# Mutating a minibinder against a cyclodeaminase/cyclohydrolase family protein

The target was a cyclodeaminase/cyclohydrolase family protein from Bacillota, possibly a single domain of it.

Target sequence: MNDVFKGSVDQFLENTSSDSPTPGGGSVAALTGALGAALVQMVGNLTVGKEKYRHVEDEIKELVRKGTHLMDKQKKLAEDDMAHFDSFMEVLSLPKNTPEEQETRKKRLQQALKDATETPLAIASAGVEVLTLTALVAEKGTKNAISDAGVAAHLAEAAVQAALITADCNIPRIEDQTFVQWAEKKKENLSSEAQRLKSESLRNVHSRMG

Starting binder, 73 residues: SARARRREMMRILSGVLIDLREMAIADGGRDPELNDAIRRIEAYLAAPIDAPGADKTYESIESSVLEVNGIPR

Co-folded model of the target and the binder:
Amino acid sequence: MNDVFKGSVDQFLENTSSDSPTPGGGSVAALTGALGAALVQMVGNLTVGKEKYRHVEDEIKELVRKGTHLMDKQKKLAEDDMAHFDSFMEVLSLPKNTPEEQETRKKRLQQALKDATETPLAIASAGVEVLTLTALVAEKGTKNAISDAGVAAHLAEAAVQAALITADCNIPRIEDQTFVQWAEKKKENLSSEAQRLKSESLRNVHSRMG
Amino acid sequence: SARARRREMMRILSGVLIDLREMAIADGGRDPELNDAIRRIEAYLAAPIDAPGADKTYESIESSVLEVNGIPR
């Protein structure tokens, strides 16, 4: 499978719209989160070095560093999301001739379902971290790029909510109820936190655009 | 290499084919999507190792296999 981030945007769109199993909704959510992180970095980079913003410069430099990390993390998570289909195929190819083989295959399927749930939750969690940076840069960053902070708020929140839909797909088949309870709680927390941070960010964007 | 990747795809699909054939026997041959997935795997395994488009054909088969096993996209 080719590194999706070395291809063109056109190729990503063509592949997403095709009958191929990947990219899918999870990897699209991760790309969306990466775009949000990129816009946060843009606003930060446009803020650093300006006299008017010198009092927040060190804070904004740290924000840019964190945004770069989150952008790279979302790119990695997009690739991880696409890899889950290969993992399912490997499990389905395992022998089941003995009771031991049947049990191993069952355990491997349950782990593949958990992995396919954890990746979208990580995409959502990284999206909430992007939103935390978005709220900061919407409050303290350059007004000249405040609309880009607003775009980042919408994209990062959409990435969170879209990723949470992807996480829902495999939960009904997971037998480990401790994992399911953890995942359901994590979804609820990430969804509400994303909504709160988007609203906070947009309040600052709207106030400062005027 | 391309030949090594094709052999790995064939290994995976050979194991999957056994699984799908057992599913088809259990359902009395009544699922047309399952029967189609089986036929497409059989054609893939019968094709020459250097057949063009093997990666794209595998991806299409993969989608069908995951669908008949209820694994979401």

The target's site centred on a helix bearing hydrophobic F85, F88, M89 and L92 and acidic D86 and E90. Nearby lay loop residues S20, P21 and K96, and helical R105 and R173. The binder met it with helix 1, helix 3 and a C-terminal loop.

All structures and binding effects described here came from computation rather than experiment. Each candidate was built on and compared with the reference, the best design up to that point.

## Candidate 1: E59M

E59M left predicted binding essentially unchanged. This helix 3 position traded a hydrogen bond to target S20 for packing against target M1, apparently an even exchange. The starting design remained the reference.

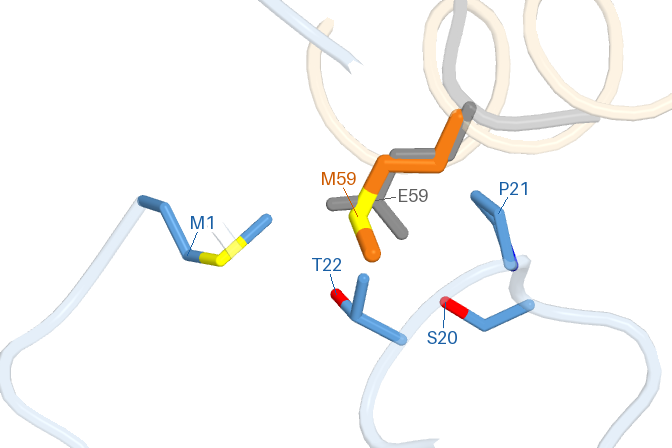
E59M near target M1, S20 and P21, with the old side chain gray, the new one orange and target residues blue. Here and below, any dashes link polar atoms that lie close in one sampled model; the text counts only contacts that most of the models share.

## Candidate 2: E62Q

With E62Q, predicted affinity increased. The helix 3 glutamate had sat close to the like charge of target D86. Glutamine, similar in size but neutral, hydrogen-bonded to D86 and packed against target P21 and M89. Replacing repulsion with a hydrogen bond probably explained the gain. This candidate became the reference.

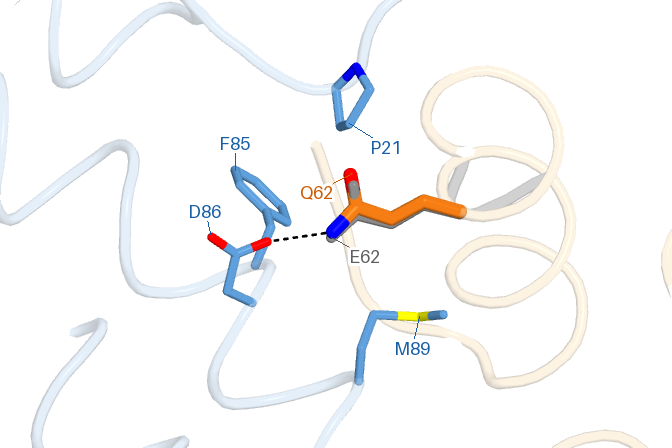
E62Q among target P21, F85, D86 and M89.

## Candidate 3: L66I, N69L and P72A

Together, L66I, N69L and P72A caused a large predicted loss and were discarded. On helix 3, L66 had packed against target F85 and M89, while N69 touched target L92 and hydrogen-bonded through its backbone to target R173. Loop residue P72 had rested on target C169. The candidate could not be placed reliably, leaving the cause unresolved.

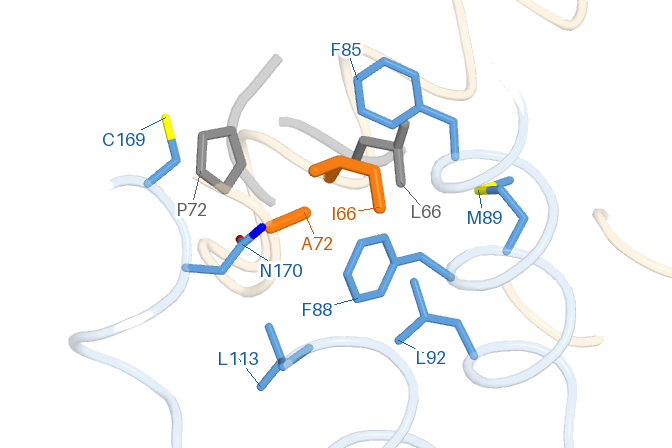
L66I and P72A with target F85, F88, M89 and C169.

## Candidate 4: V16L

V16L was expected to give a weaker binder and was dropped. Valine, on helix 1, had packed against target L92 and S93. Leucine also reached target M89, as did binder Y58. The added contacts did not explain the loss, although leucine's shape may have fitted poorly.

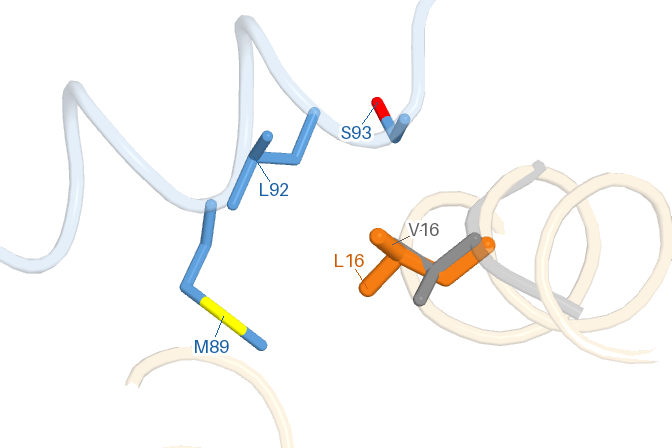
V16L against target M89, L92 and S93.

## Candidate 5: G15Q, D19A and R73H

Predicted binding was sharply reduced by G15Q, D19A and R73H, so none was kept. On helix 1, Q15 packed against target S93, but A19 gave up salt bridges to target K96 and R105. The terminal arginine had hydrogen-bonded to the target backbone at T16, S18, S20, P21 and P23; histidine instead contacted target F85 and N170. Losing that network may have been costly, though its effect was not isolated.

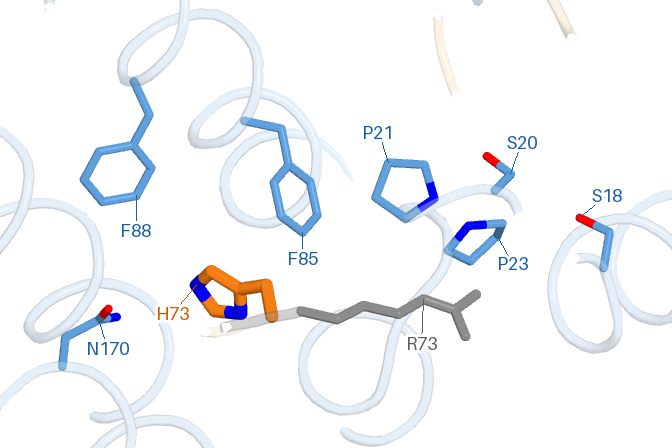
R73H with target S18, S20, P21, P23, F85 and N170.

## Candidate 6: D19S and N69T

The pair D19S and N69T decreased predicted affinity and was set aside. Serine replaced the salt bridges with hydrogen bonds to target R105 and the backbone of target L92. Threonine still packed on L92 but lacked the backbone bond to target R173, and binder L66 lost target M89. Either mutation could have been responsible.

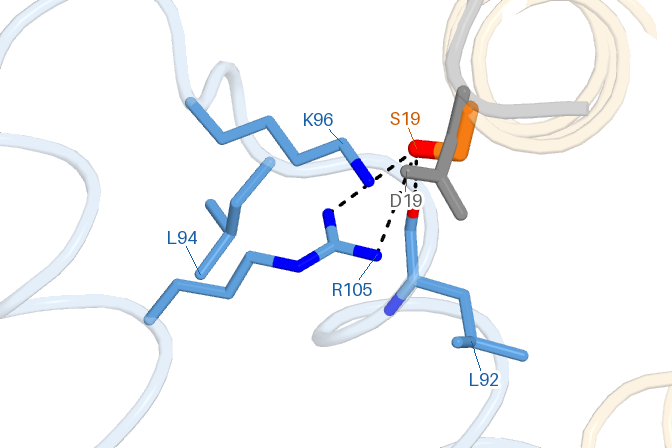
D19S beside target L92, K96 and R105.

## Candidate 7: E8L, E22N and E59K

E8L, E22N and E59K made no appreciable difference to predicted binding, and the reference stood. L8 removed a like charge near target E90, and K59 formed a salt bridge with target D86. However, N22 lost the bridge to target K96, and binder R11 lost its bridge to E90. These effects may have cancelled.

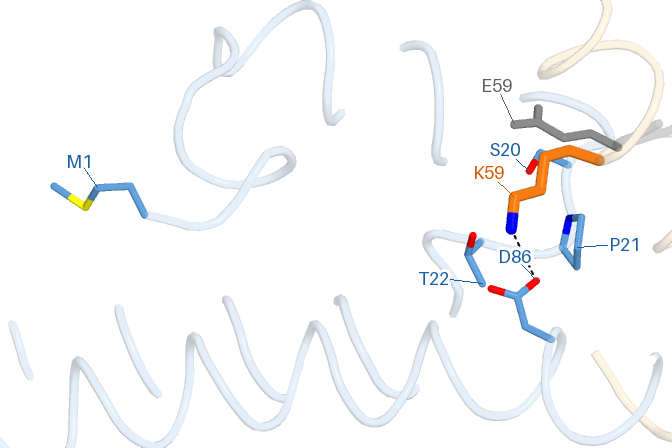
E59K with target S20, P21 and D86.

## Candidate 8: E22K and Q62N

A large predicted loss followed E22K and Q62N, and the pair was rejected. The first reversed a helix 1 charge that had paired with target K96. The second shortened the amide side chain that reached target D86, P21 and M89. No dependable binding mode emerged to distinguish their effects.

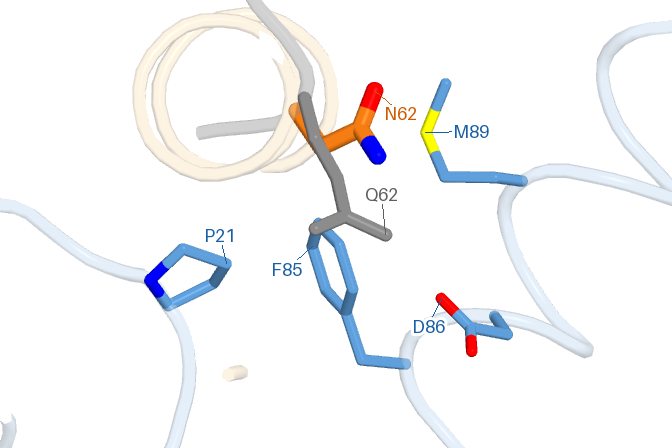
Q62N with target P21, F85, D86 and M89.

## Candidate 9: R11H, I12V and Y58S

Combining R11H, I12V and Y58S gave a much weaker predicted binder, which was discarded. On helix 1, H11 lost the salt bridge to target E90, while V12 retained target M89 but no longer reached E90 or S93. S58 lost tyrosine's marginal contact with M89, and binder Q62 lost its bond to target D86. Collectively, the smaller side chains seemed to leave the target helix poorly covered.

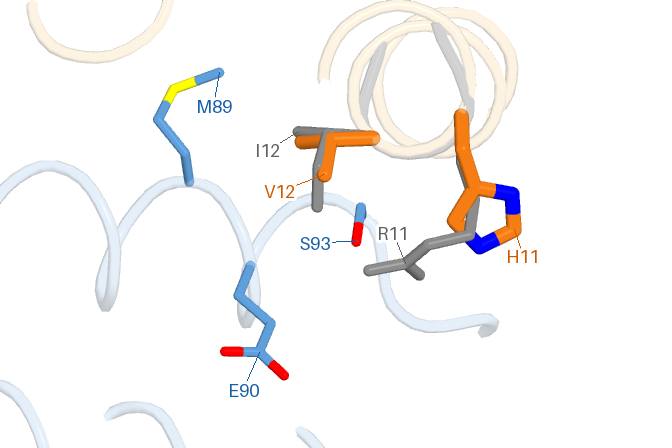
I12V and R11H facing target M89, E90 and S93.

## Candidate 10: V16T and N69Q

Predicted affinity decreased steeply with V16T and N69Q, and neither was retained. Both original residues had packed on target L92. Threonine brought a hydroxyl to that hydrophobic contact, and glutamine a longer side chain. Either might have disturbed it, but the modelled complex was too uncertain to tell.

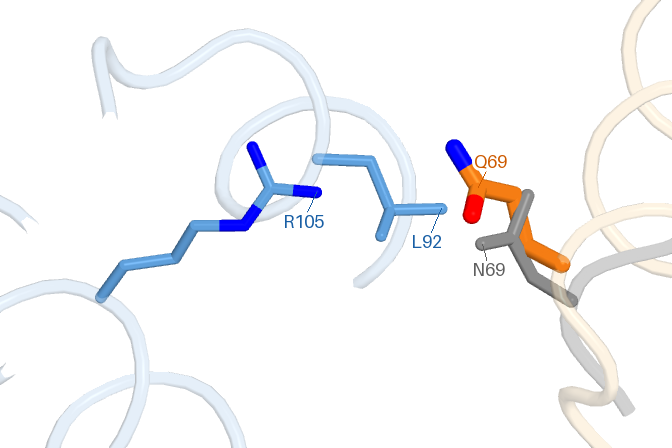
N69Q near target L92 and R105.

## Candidate 11: V16I

After V16I, predicted binding was about the same, and valine stayed. Isoleucine contacted target M89, L92 and S93, just as leucine had, yet without the penalty. This suggested that the position preferred a hydrophobic side chain branched at the β-carbon, like valine or isoleucine.

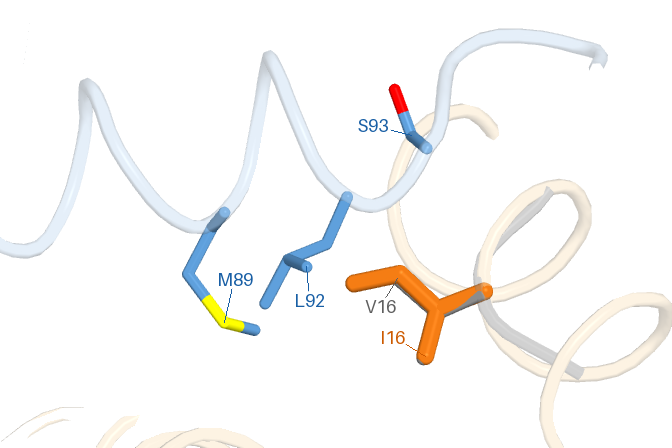
V16I against target M89, L92 and S93.

## Candidate 12: I71R

I71R alone greatly reduced predicted binding and was rejected. This loop isoleucine had packed against target F88, whereas arginine only grazed the similarly charged target R173. Binder R73 also lost contacts with target S20 and P21, suggesting that the hydrophobic anchor helped position the whole tail.

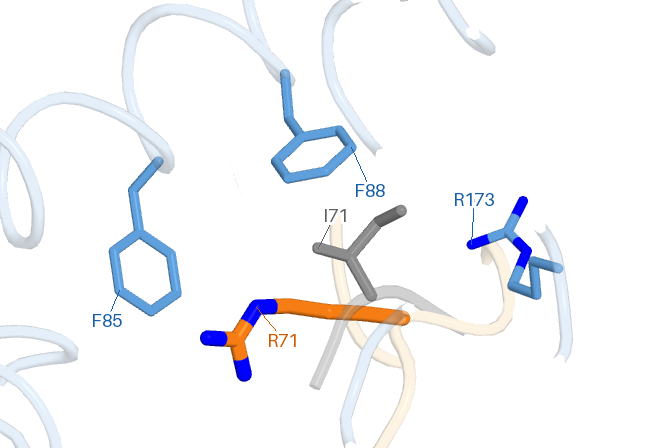
I71R with target F85, F88 and R173.

## Candidate 13: D19A and E59R

D19A with E59R improved predicted binding, giving a new reference. R59 formed a salt bridge with target D86, binder S60 gained a hydrogen bond to target D19, and binder Q62 gained one to the backbone of target F85. Meanwhile, binder positions 19 and 22 lost their salt bridges to the target's K96 and R105 patch. The gains along helix 3 apparently outweighed any cost on helix 1.

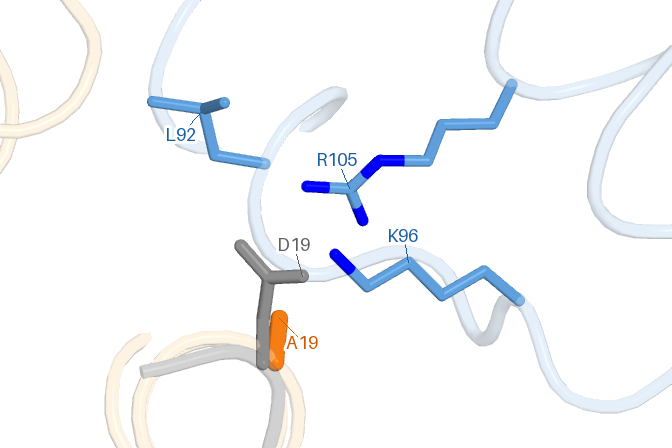
D19A beside target L92, K96 and R105.

## Candidate 14: G15F, V65W and P72W

The set G15F, V65W and P72W was expected to bind far more weakly and was abandoned. G15 had lain close to target L92 and S93, V65 on helix 3 had packed against target M89, and P72 against target C169. Bulky aromatic rings may have crowded the interface, but no trustworthy complex was obtained.

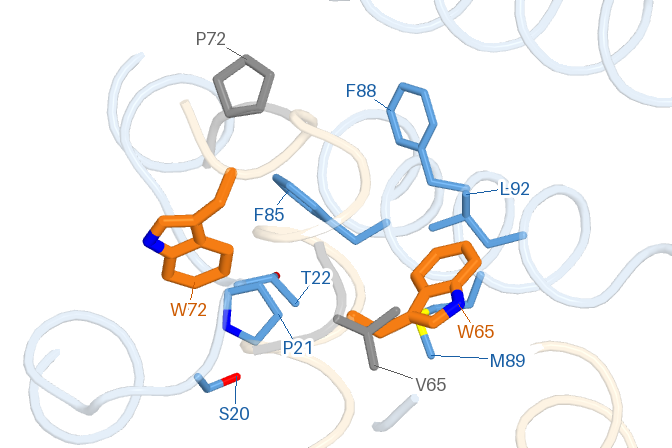
P72W and V65W, laid onto the earlier design's pose, with target P21, F85, F88 and M89.

## Candidate 15: R59V

Reduced predicted binding followed R59V, so arginine stayed. Valine packed against target S20 but could not pair with target D86, and the hydrogen bonds recently gained by binder S60 and Q62 disappeared. This single mutation supported a contribution from R59 to the gain in candidate 13.

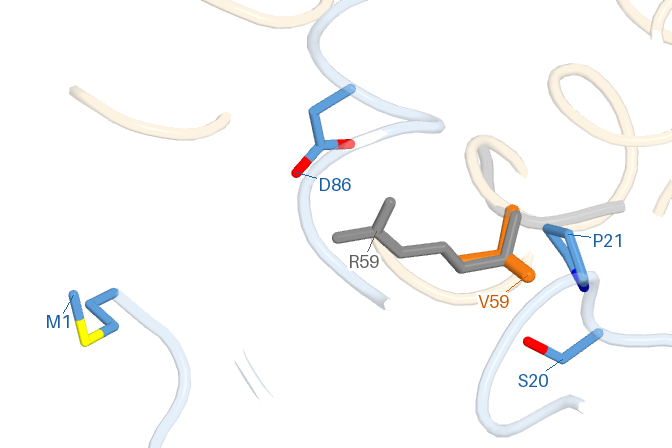
R59V with target S20, P21 and D86.

## Candidate 16: E8N, M9N and E22K

E8N, M9N and E22K produced a predicted gain, and this candidate became the reference. N8 removed the like charge near target E90, although neither new helix 1 asparagine made a lasting target contact. E22 had by now only brushed the target, whereas K22 packed along target K96 and hydrogen-bonded to target N97. No mutation could be credited alone, but lysine's tolerance here cast suspicion on Q62N in candidate 8.

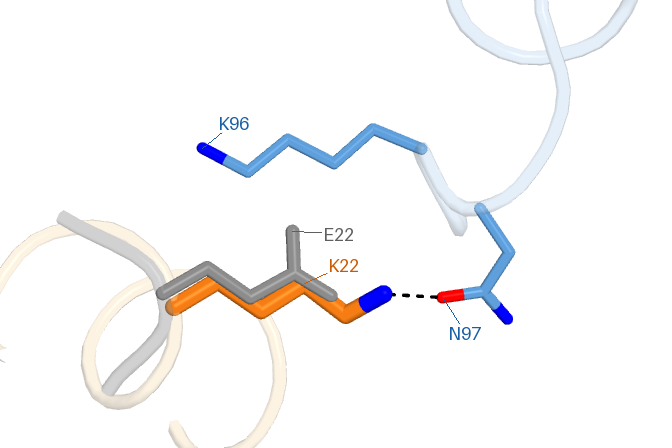
E22K beside target K96 and N97.

## Candidate 17: G15R and A19D

With G15R and A19D, predicted affinity decreased, and the reference was retained. R15 packed against target S93, while the restored aspartate touched target K96 and regained its salt bridge to target R105. These contacts did not account for the loss. Every candidate that enlarged G15 had fared worse, hinting at limited room, though each carried other mutations.

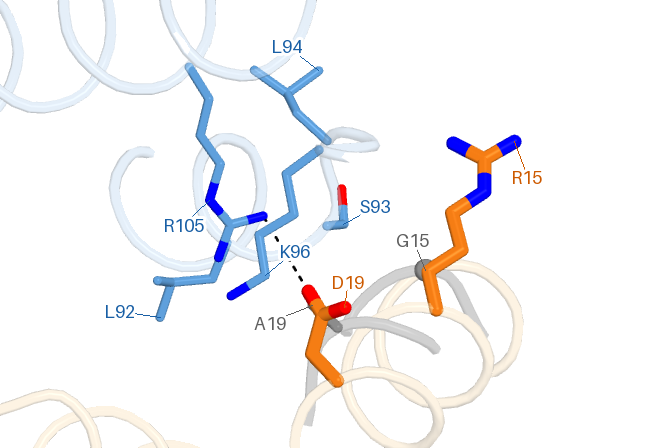
A19D and G15R with target L92, S93, K96 and R105.

## The final design

Candidate 16 was the best overall, carrying E8N, M9N, D19A, E22K, E59R and E62Q. Its predicted binding was greatly improved over the start, and its interface was modelled with confidence.

Final sequence: SARARRRNNMRILSGVLIALRKMAIADGGRDPELNDAIRRIEAYLAAPIDAPGADKTYRSIQSSVLEVNGIPR

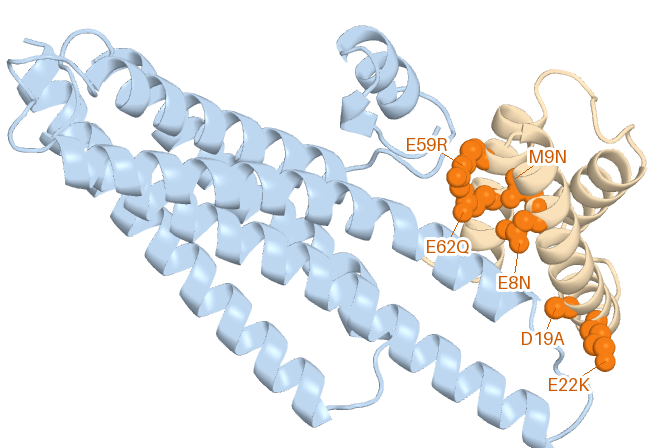
The final complex, with the target pale blue, the binder pale orange and side chains that differ from the start as orange spheres.

## What this target wants from a binder

The predictions favored well-fitted hydrophobic side chains over target F85, F88, M89 and L92, supplied by binder I12, V16, V65, L66 and I71. Position 16 accepted valine or isoleucine, and I71 had the clearest individual support.

Opposite the target's acidic residues, they favored neutral or positive partners: binder Q62 and R59 at target D86, and binder R11 at target E90. Salt bridges to target K96 and R105 appeared dispensable, with A19 and K22 in the best design.

The predictions also favored preserving the binder's C-terminal stretch, where the N69 and G70 backbones bonded to target R173, P72 rested on target C169, and R73 bonded to the backbone of target P21 and P23.

They disfavored glutamate at binder position 62, leucine at 16, valine in place of R59 and arginine at 71. Less certainly, because these changes came in combinations, they argued against replacing N69, enlarging positions 15, 65 and 72, or shortening 11, 12 and 62.